# Fitting a nanobody to a RelE/ParE toxin

On this bacterial RelE/ParE family toxin, from a type II toxin-antitoxin system, the nanobody covers a strand, a loop and a neighboring helical surface, where hydrophobic side chains lie among charged ones. Every structure and effect on binding here comes from computation, not experiment.

Target sequence: MLFTYDFAIINDKVPMIEFLESLTLKERAKVFVYIDKFIELKNNGLQPKENLSKHIGDGIFELRVSFGNRIARNFYFYESNGQIIFTHGFIKKEQKTPDKEIQKAISIRKVFRGSK

Starting nanobody: EVQLVESGGGVVQPGGSLRLSCAASGFTISNRPMYWYRQAAGIERELIASIFFFGDTYYVDSVKGRFTISRDNSENTMYLQMNSLRAEDTGLYYCARPKGVTEYSRNPSPSDMDYWGQGTLVTVSS

Folding the sequences together gives this model.
Amino acid sequence: MLFTYDFAIINDKVPMIEFLESLTLKERAKVFVYIDKFIELKNNGLQPKENLSKHIGDGIFELRVSFGNRIARNFYFYESNGQIIFTHGFIKKEQKTPDKEIQKAISIRKVFRGSK
Amino acid sequence: EVQLVESGGGVVQPGGSLRLSCAASGFTISNRPMYWYRQAAGIERELIASIFFFGDTYYVDSVKGRFTISRDNSENTMYLQMNSLRAEDTGLYYCARPKGVTEYSRNPSPSDMDYWGQGTLVTVSS
Repeated sequence: MLFTYDFAIINDKVPMIEFLESLTLKERAKVFVYIDKFIELKNNGLQPKENLSKHIGDGIFELRVSFGNRIARNFYFYESNGQIIFTHGFIKKEQKTPDKEIQKAISIRKVFRGSK
Repeated sequence: EVQLVESGGGVVQPGGSLRLSCAASGFTISNRPMYWYRQAAGIERELIASIFFFGDTYYVDSVKGRFTISRDNSENTMYLQMNSLRAEDTGLYYCARPKGVTEYSRNPSPSDMDYWGQGTLVTVSS
């Protein structure tokens, strides 16, 4: 199975793009570099280390991207045909993942799947 | 419903300039990468310029330095400024929207597009 990725489009909005717009140019570029590396790892049959990606709950996963002084947490889920769909991202403010971000990802997934 | 409408084509002498427009409706143009393709007689559509959702741009070598892709999000319109036009720039110019959000290939396949405009003809002749 060959993995690909995309961002969820819901009601003509792309929450992942909205997050990326809040980042500097250098930070945005790093997020895409890390996504590409993550997809390459998956396609080589390798398991990402926990500091790069982990399951957060309810089929929602995170991809972590460090900018040195800040960490972007980018939530995603698996779709059929090997597609990895990013729901949104946010900057880590606390060690524990806020429940509202998990619920946001679940809500985005529900709308995404209901539109198809 | 999604539509793309090109305009601004015409007849121009070598060395001249034209500005093409691609008016988008039914979606927000800044939420997708967007592309300009051209098709000369007897040739498959070829990519000429790309603009990505954060404003980064890419050009094929034959137009680099002469063409500039841009967009105006308030008008939901993409542009192609064509300067120093040459006879080999003659052809139909199309704007295109990709199926997904994250298509970042420098040379995406035309089959990766879900919407095309009707095309606008550019003729460069003396």

Numbering is sequential along each chain, not by an antibody scheme. Of the binder's three recognition loops, CDR1 initially hydrogen-bonds to target D12, CDR2 rests on the helices, and CDR3 meets the strand at target Y5, D6 and F7. Each mutant is made from the parent sequence, the best design so far.

## CDR1 and CDR2 on the loop and helices

Binder T28 hydrogen-bonds to target D12, while binder F54 nestles among target I17, L20, E21, R28 and F32. Does T28→Y/F54→R affect binding? It seems to: predicted binding weakens, and the parent stays. The mutant cannot be placed reliably. Putting a charge in a largely hydrophobic patch may hurt, as may losing threonine's hydrogen bond.

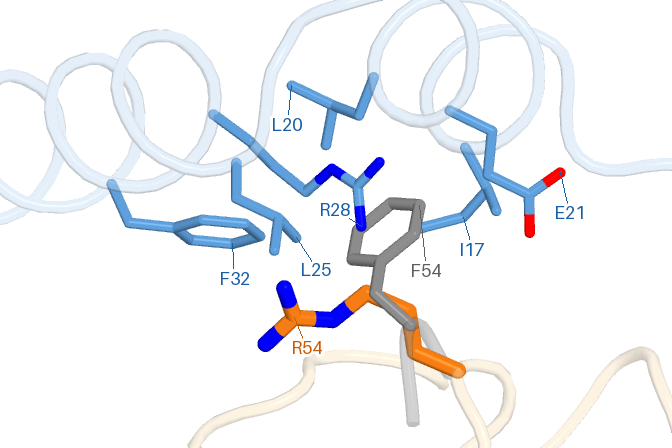
F54→R, with the old side chain gray, the new one orange, and target I17, L20, E21, L25, R28 and F32 blue. Here and below, any dashes link polar atoms that lie close in one sampled model; some don't hold up in repeat predictions, and the text doesn't count them.

Binder F53 touches target I17, and binder E103 has no stable partner. Suppose F53→L/E103→P is introduced: what happens? Binding is predicted to improve, and both mutations are kept. L53 meets target F7 and I17, while P103 grazes target Y5. Leucine may fit more easily here, or proline may steady CDR3.

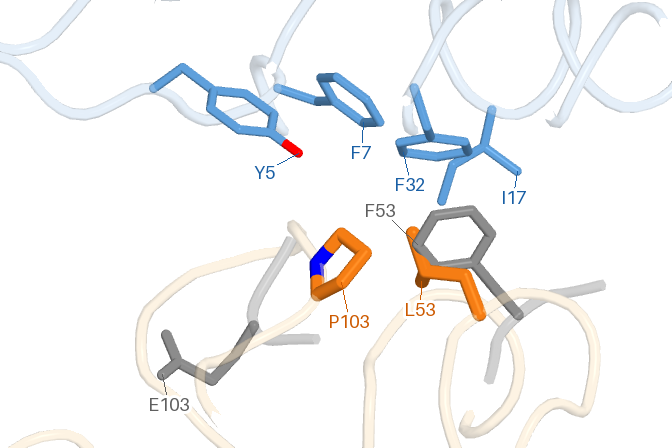
F53→L/E103→P beside target Y5, F7, I17 and F32.

## The edge of CDR3 and position 53

In this parent, neither binder Y104 nor S105 holds a lasting contact. Would Y104→N/S105→G make binding worse or better? Better, by prediction, so the pair carries forward. Neither new residue engages the target steadily, leaving the gain unexplained by contacts.

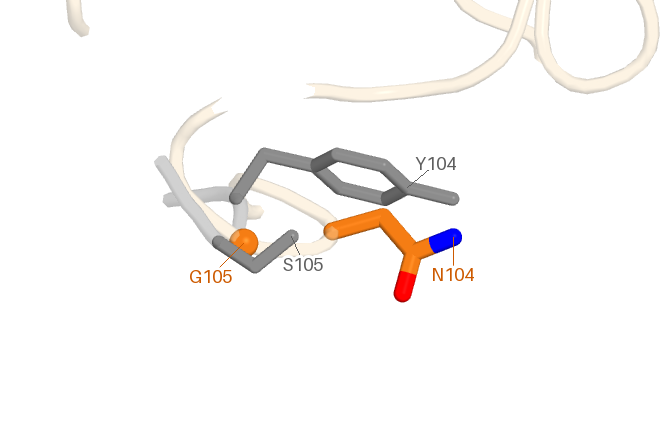
Y104→N/S105→G, with no target residue near enough to draw.

Binder L53 now rests against target I17. Does L53→W strengthen, weaken or preserve binding? It weakens it, by this estimate, and leucine stays. Tryptophan reaches target F32 as well as I17, but binder N31 loses touch with target V14. In this pose, accommodating the large ring may disturb CDR1.

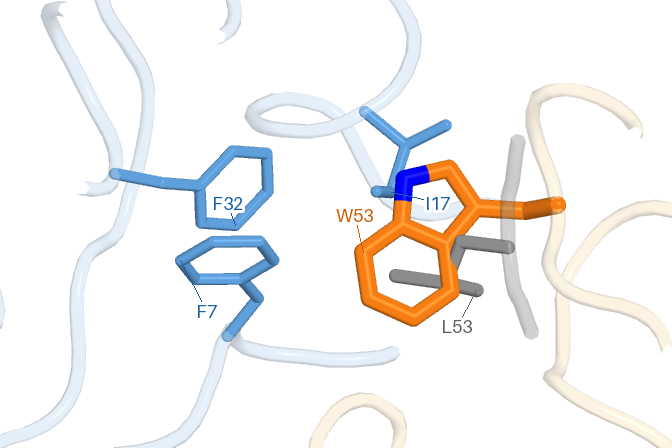
L53→W among target F7, I17 and F32.

## CDR3 along the target strand

Binder T102 lies against target Y5 and F7 and hydrogen-bonds to Y5 and D6; binder L53 still touches target I17. Does L53→I/T102→V affect binding? It seems to: modelled binding improves, giving a new parent. I53 retains the I17 contact. V102 sits against target Y5, D6 and F7 and keeps its backbone bond to D6, although threonine's other bonds disappear, as does binder N31's contact with target V14. The hydroxyl is apparently dispensable.

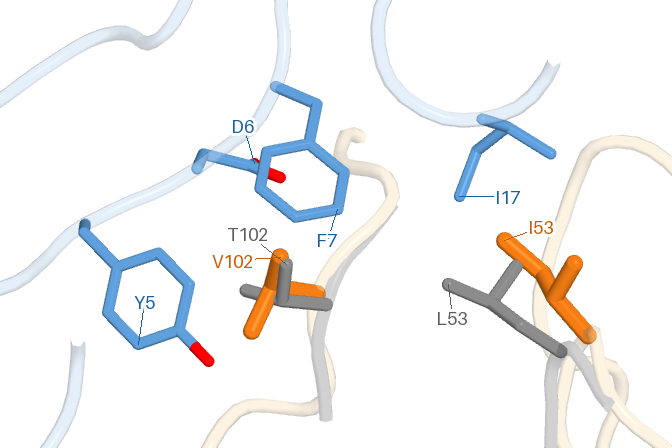
L53→I/T102→V with target Y5, D6, F7 and I17.

Binder V101 fits among target F7, I9, V14 and I17, its backbone bonded to D6, while binder P103 lacks a steady partner. What happens with V101→F/P103→R? Predicted binding weakens sharply, and both are dropped. F101 loses target I9 and V14, R103 reaches target F32, and binder V102 lets go of target Y5 and D6. The added bulk may pry CDR3 from the strand.

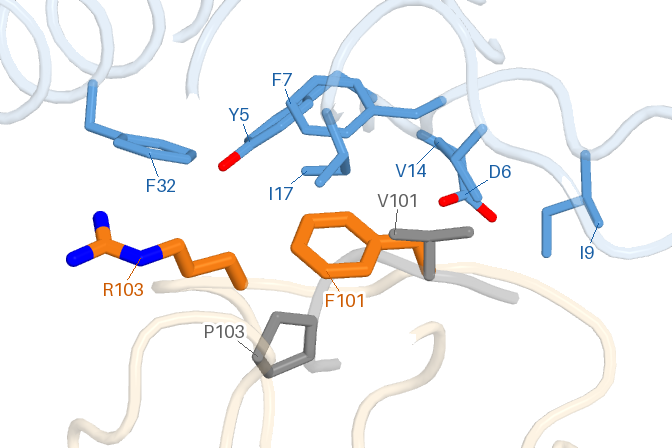
V101→F/P103→R near target Y5, D6, F7, I9, V14, I17 and F32.

Binder D56 makes no consistent contact, and V101 occupies the same hydrophobic cluster. Would D56→G/V101→L make binding worse or better? Far worse, as computed, so the parent stands. L101 retains target D6, F7 and V14 but loses I9 and I17, and binder R32 also leaves I9. Leucine may be the wrong shape, though G56, still without a partner, could also loosen CDR2.

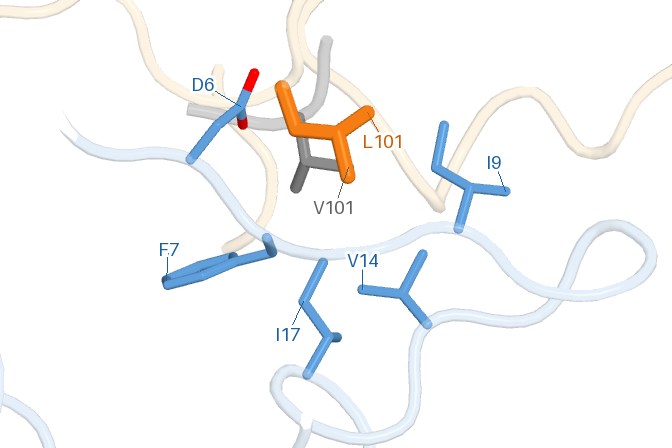
V101→L beside target D6, F7, I9, V14 and I17.

Binder R32 leans on target I9, part of the cluster around binder V101. Does R32→K/V101→I strengthen, weaken or preserve binding? It strengthens it, by this estimate, and both mutations join the parent.

The pose shifts. K32 forms a salt bridge with target D6, while I101 leaves the cluster to lie against target Y5, hydrogen-bonded backbone to backbone. Binder N31 gains target V14 and I17, and binder I53 gains F7, but binder T28 and N31 lose their bonds to target D12. The charge pair and strand pairing plausibly outweigh that loss, though neither mutation can be credited alone.

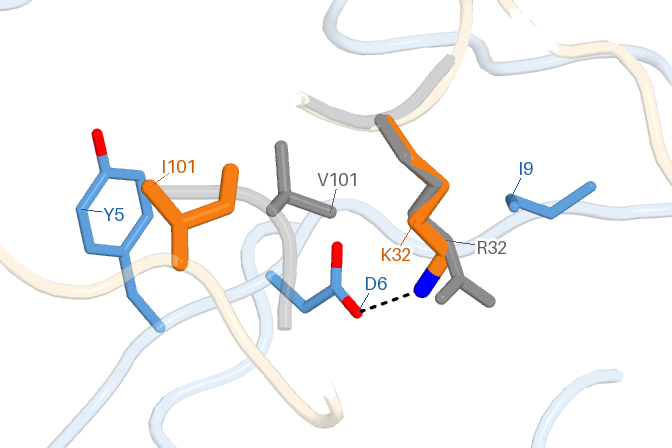
R32→K/V101→I with target Y5, D6 and I9, the old binder overlaid on the new pose.

With binder N31 on target V14 and I17, and binder I101 paired with target Y5, does N31→D/I101→V affect binding? It seems to: predicted binding falls steeply, and the mutant is discarded. No dependable pose emerges. Aspartate may be uncomfortable beside hydrophobic residues and the target's acidic D12, or valine may fail to support the strand pairing.

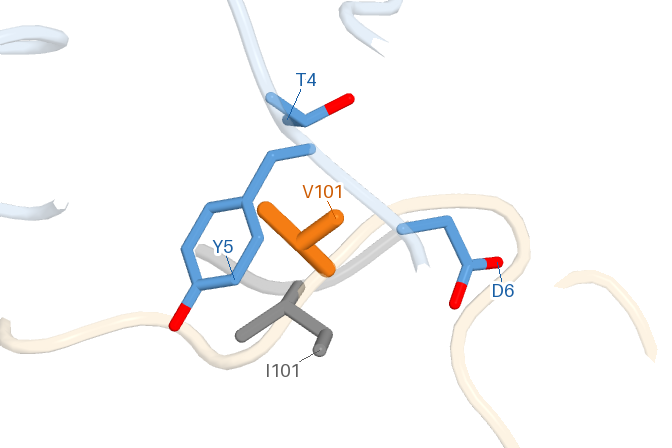
I101→V near target T4, Y5 and D6, the mutant overlaid on the parent's pose.

## Between the strand and the helices

Binder I53 contacts target F7 and I17. Suppose I53→W is introduced: what happens? Binding is expected to improve, and tryptophan is kept. Its ring spans target Y5, F7, I17 and F32. Binder T28 and N31 regain bonds to target D12, and N31 trades target I17 for I9. Since tryptophan fares poorly in the earlier parent, the shifted pose may be what makes room for it.

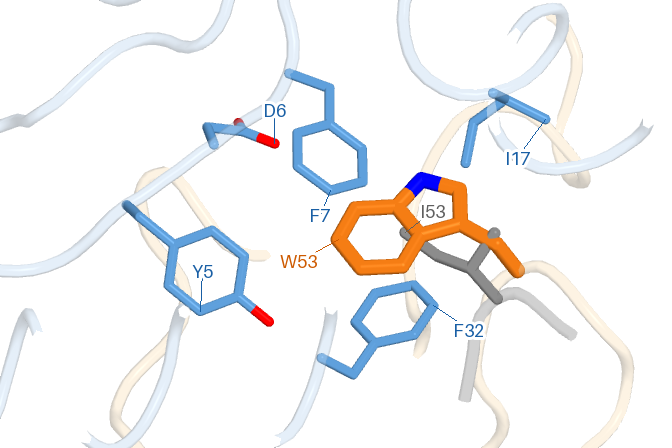
I53→W among target Y5, D6, F7, I17 and F32.

Binder I101 pairs with target Y5, and binder P103 now rests on target D36, I39 and E40. Would I101→V/P103→N make binding worse or better? Much worse, by prediction, so neither is kept. V101 returns to target D6, F7, I9 and V14, while N103 finds no stable partner. Losing the Y5 pairing and the helix contact together probably explains the drop.

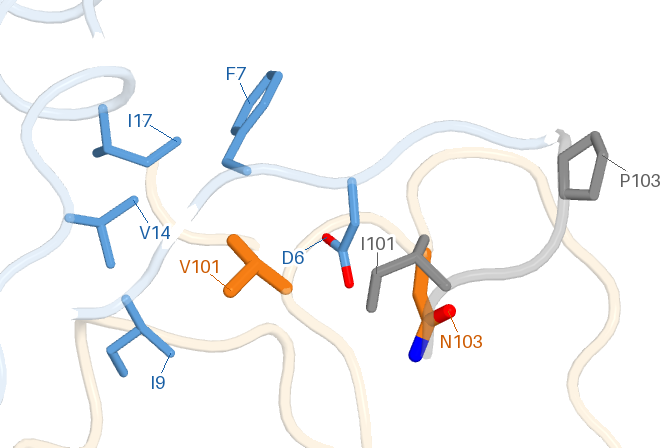
I101→V/P103→N with target D6, F7, I9, V14 and I17, the old binder overlaid on the new pose.

## CDR3 against the acidic helix

Does P103→G, removing the binder ring that touches target D36, I39 and E40, strengthen, weaken or preserve binding? It roughly preserves it, by this estimate, and the parent keeps proline. G103 only brushes D36 and I39, and binder N104 loses its backbone bond to D36. These contacts appear to add little, which points toward position 101 in the previous mutant without proving it.

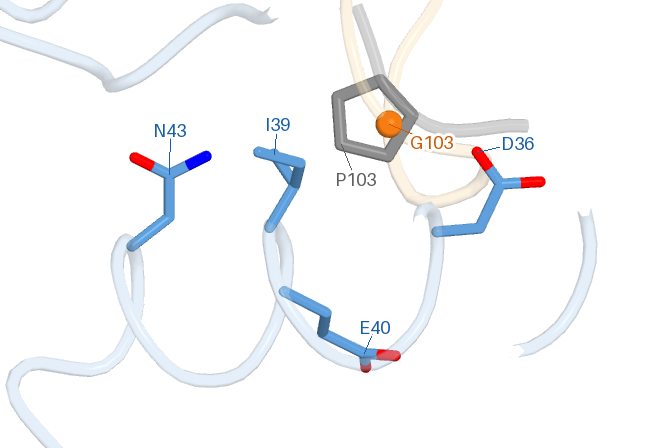
P103→G beside target D36, I39, E40 and N43.

Binder N104 bonds to target D36 through its backbone. Does N104→Y affect binding? It doesn't appear to: the prediction is about the same, and asparagine stays. Y104 makes the same bond, presumably because that bond needs no particular side chain.

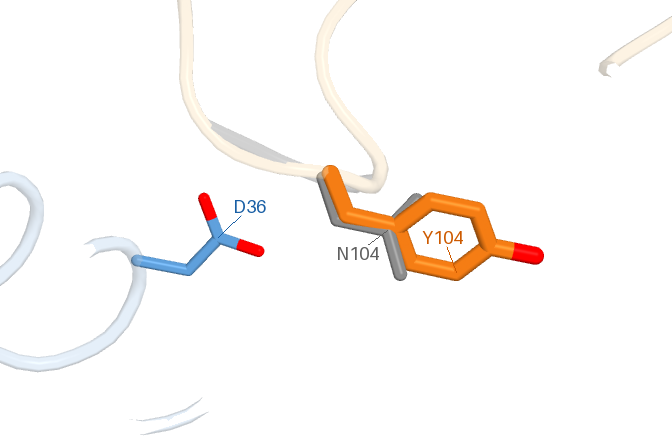
N104→Y next to target D36.

## The hydrophobic patch and its rim

Binder F54 sits among target I17, L20, E21, R28 and F32, while binder G100 skims target T4, Y5 and Q83. What happens with F54→L/G100→L? Computed binding weakens greatly, and the parent is retained. The mutant's placement is too uncertain to read contacts. Leucine may underfill the site at 54, or crowd the strand at 100, where glycine has no side chain.

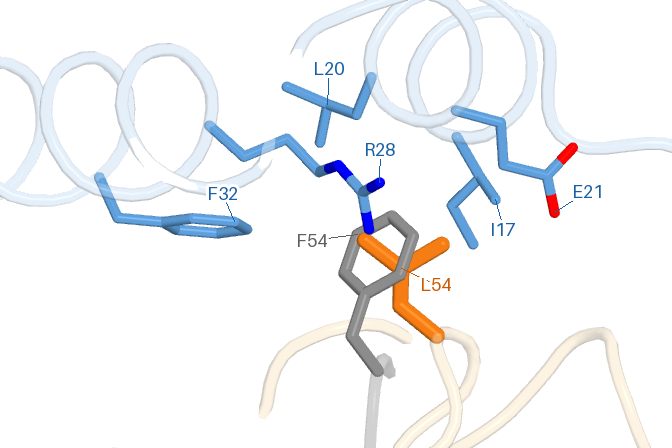
F54→L with target I17, L20, E21, R28 and F32.

Binder W53 spans target Y5, F7, I17 and F32, and binder N104 has its backbone bond to target D36. Would W53→V/N104→H make binding worse or better? Worse, as modelled, so both are dropped. H104 adds packing and a hydrogen bond at D36, but V53 reaches only I17. Binder T28 and N31 lose bonds to target D12, and N31 moves from target I9 to I17. The gain at the rim probably cannot replace the broad aromatic contact.

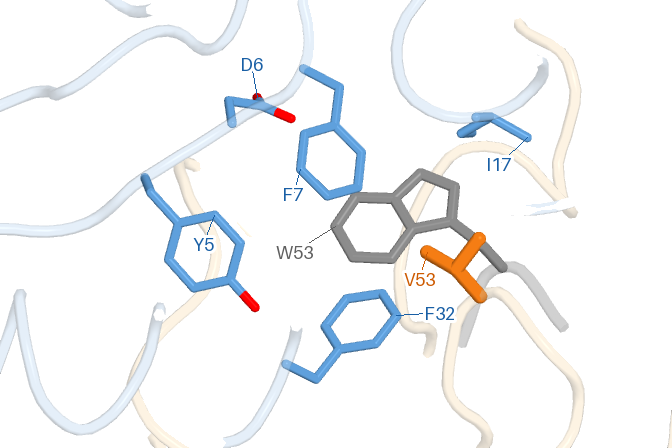
W53→V among target Y5, D6, F7, I17 and F32.

## The whole interface

The best design is the parent produced by I53→W. Relative to the start it carries R32→K/F53→W/V101→I/T102→V/E103→P/Y104→N/S105→G, and it is predicted to bind far better, with a confidently modelled interface.

Final sequence: EVQLVESGGGVVQPGGSLRLSCAASGFTISNKPMYWYRQAAGIERELIASIFWFGDTYYVDSVKGRFTISRDNSENTMYLQMNSLRAEDTGLYYCARPKGIVPNGRNPSPSDMDYWGQGTLVTVSS

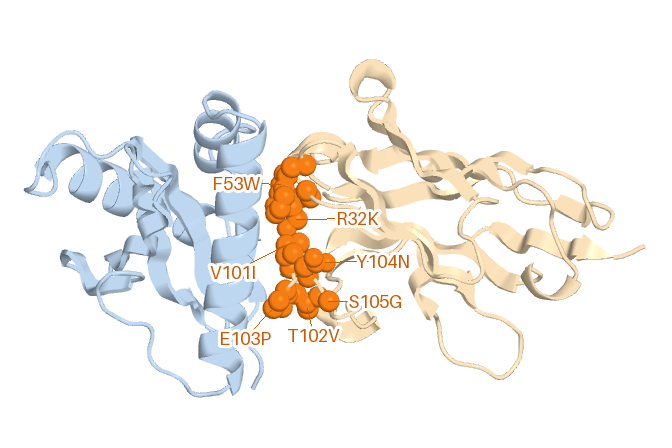
The final complex, with the target pale blue, the binder pale orange, and side chains that differ from the start as orange spheres.

The predictions favor an aromatic pair in CDR2: F54 on the target's helical patch, and W53 bridging target Y5, F7, I17 and F32. Tryptophan helps only in the parent with K32 facing target D6 and I101 paired with target Y5; before that shift, leucine does better. Binder T28 and N31 supply small polar groups for target D12, while the rim is more forgiving, accepting glycine at binder position 103 or tyrosine at 104.

The predictions disfavor phenylalanine or leucine at 101, a return to valine there, shrinking W53, replacing F54 with arginine or leucine, adding bulk at 100, and putting an acid at 31. Each of these warnings comes from a double mutant, so the accompanying mutation may share the blame.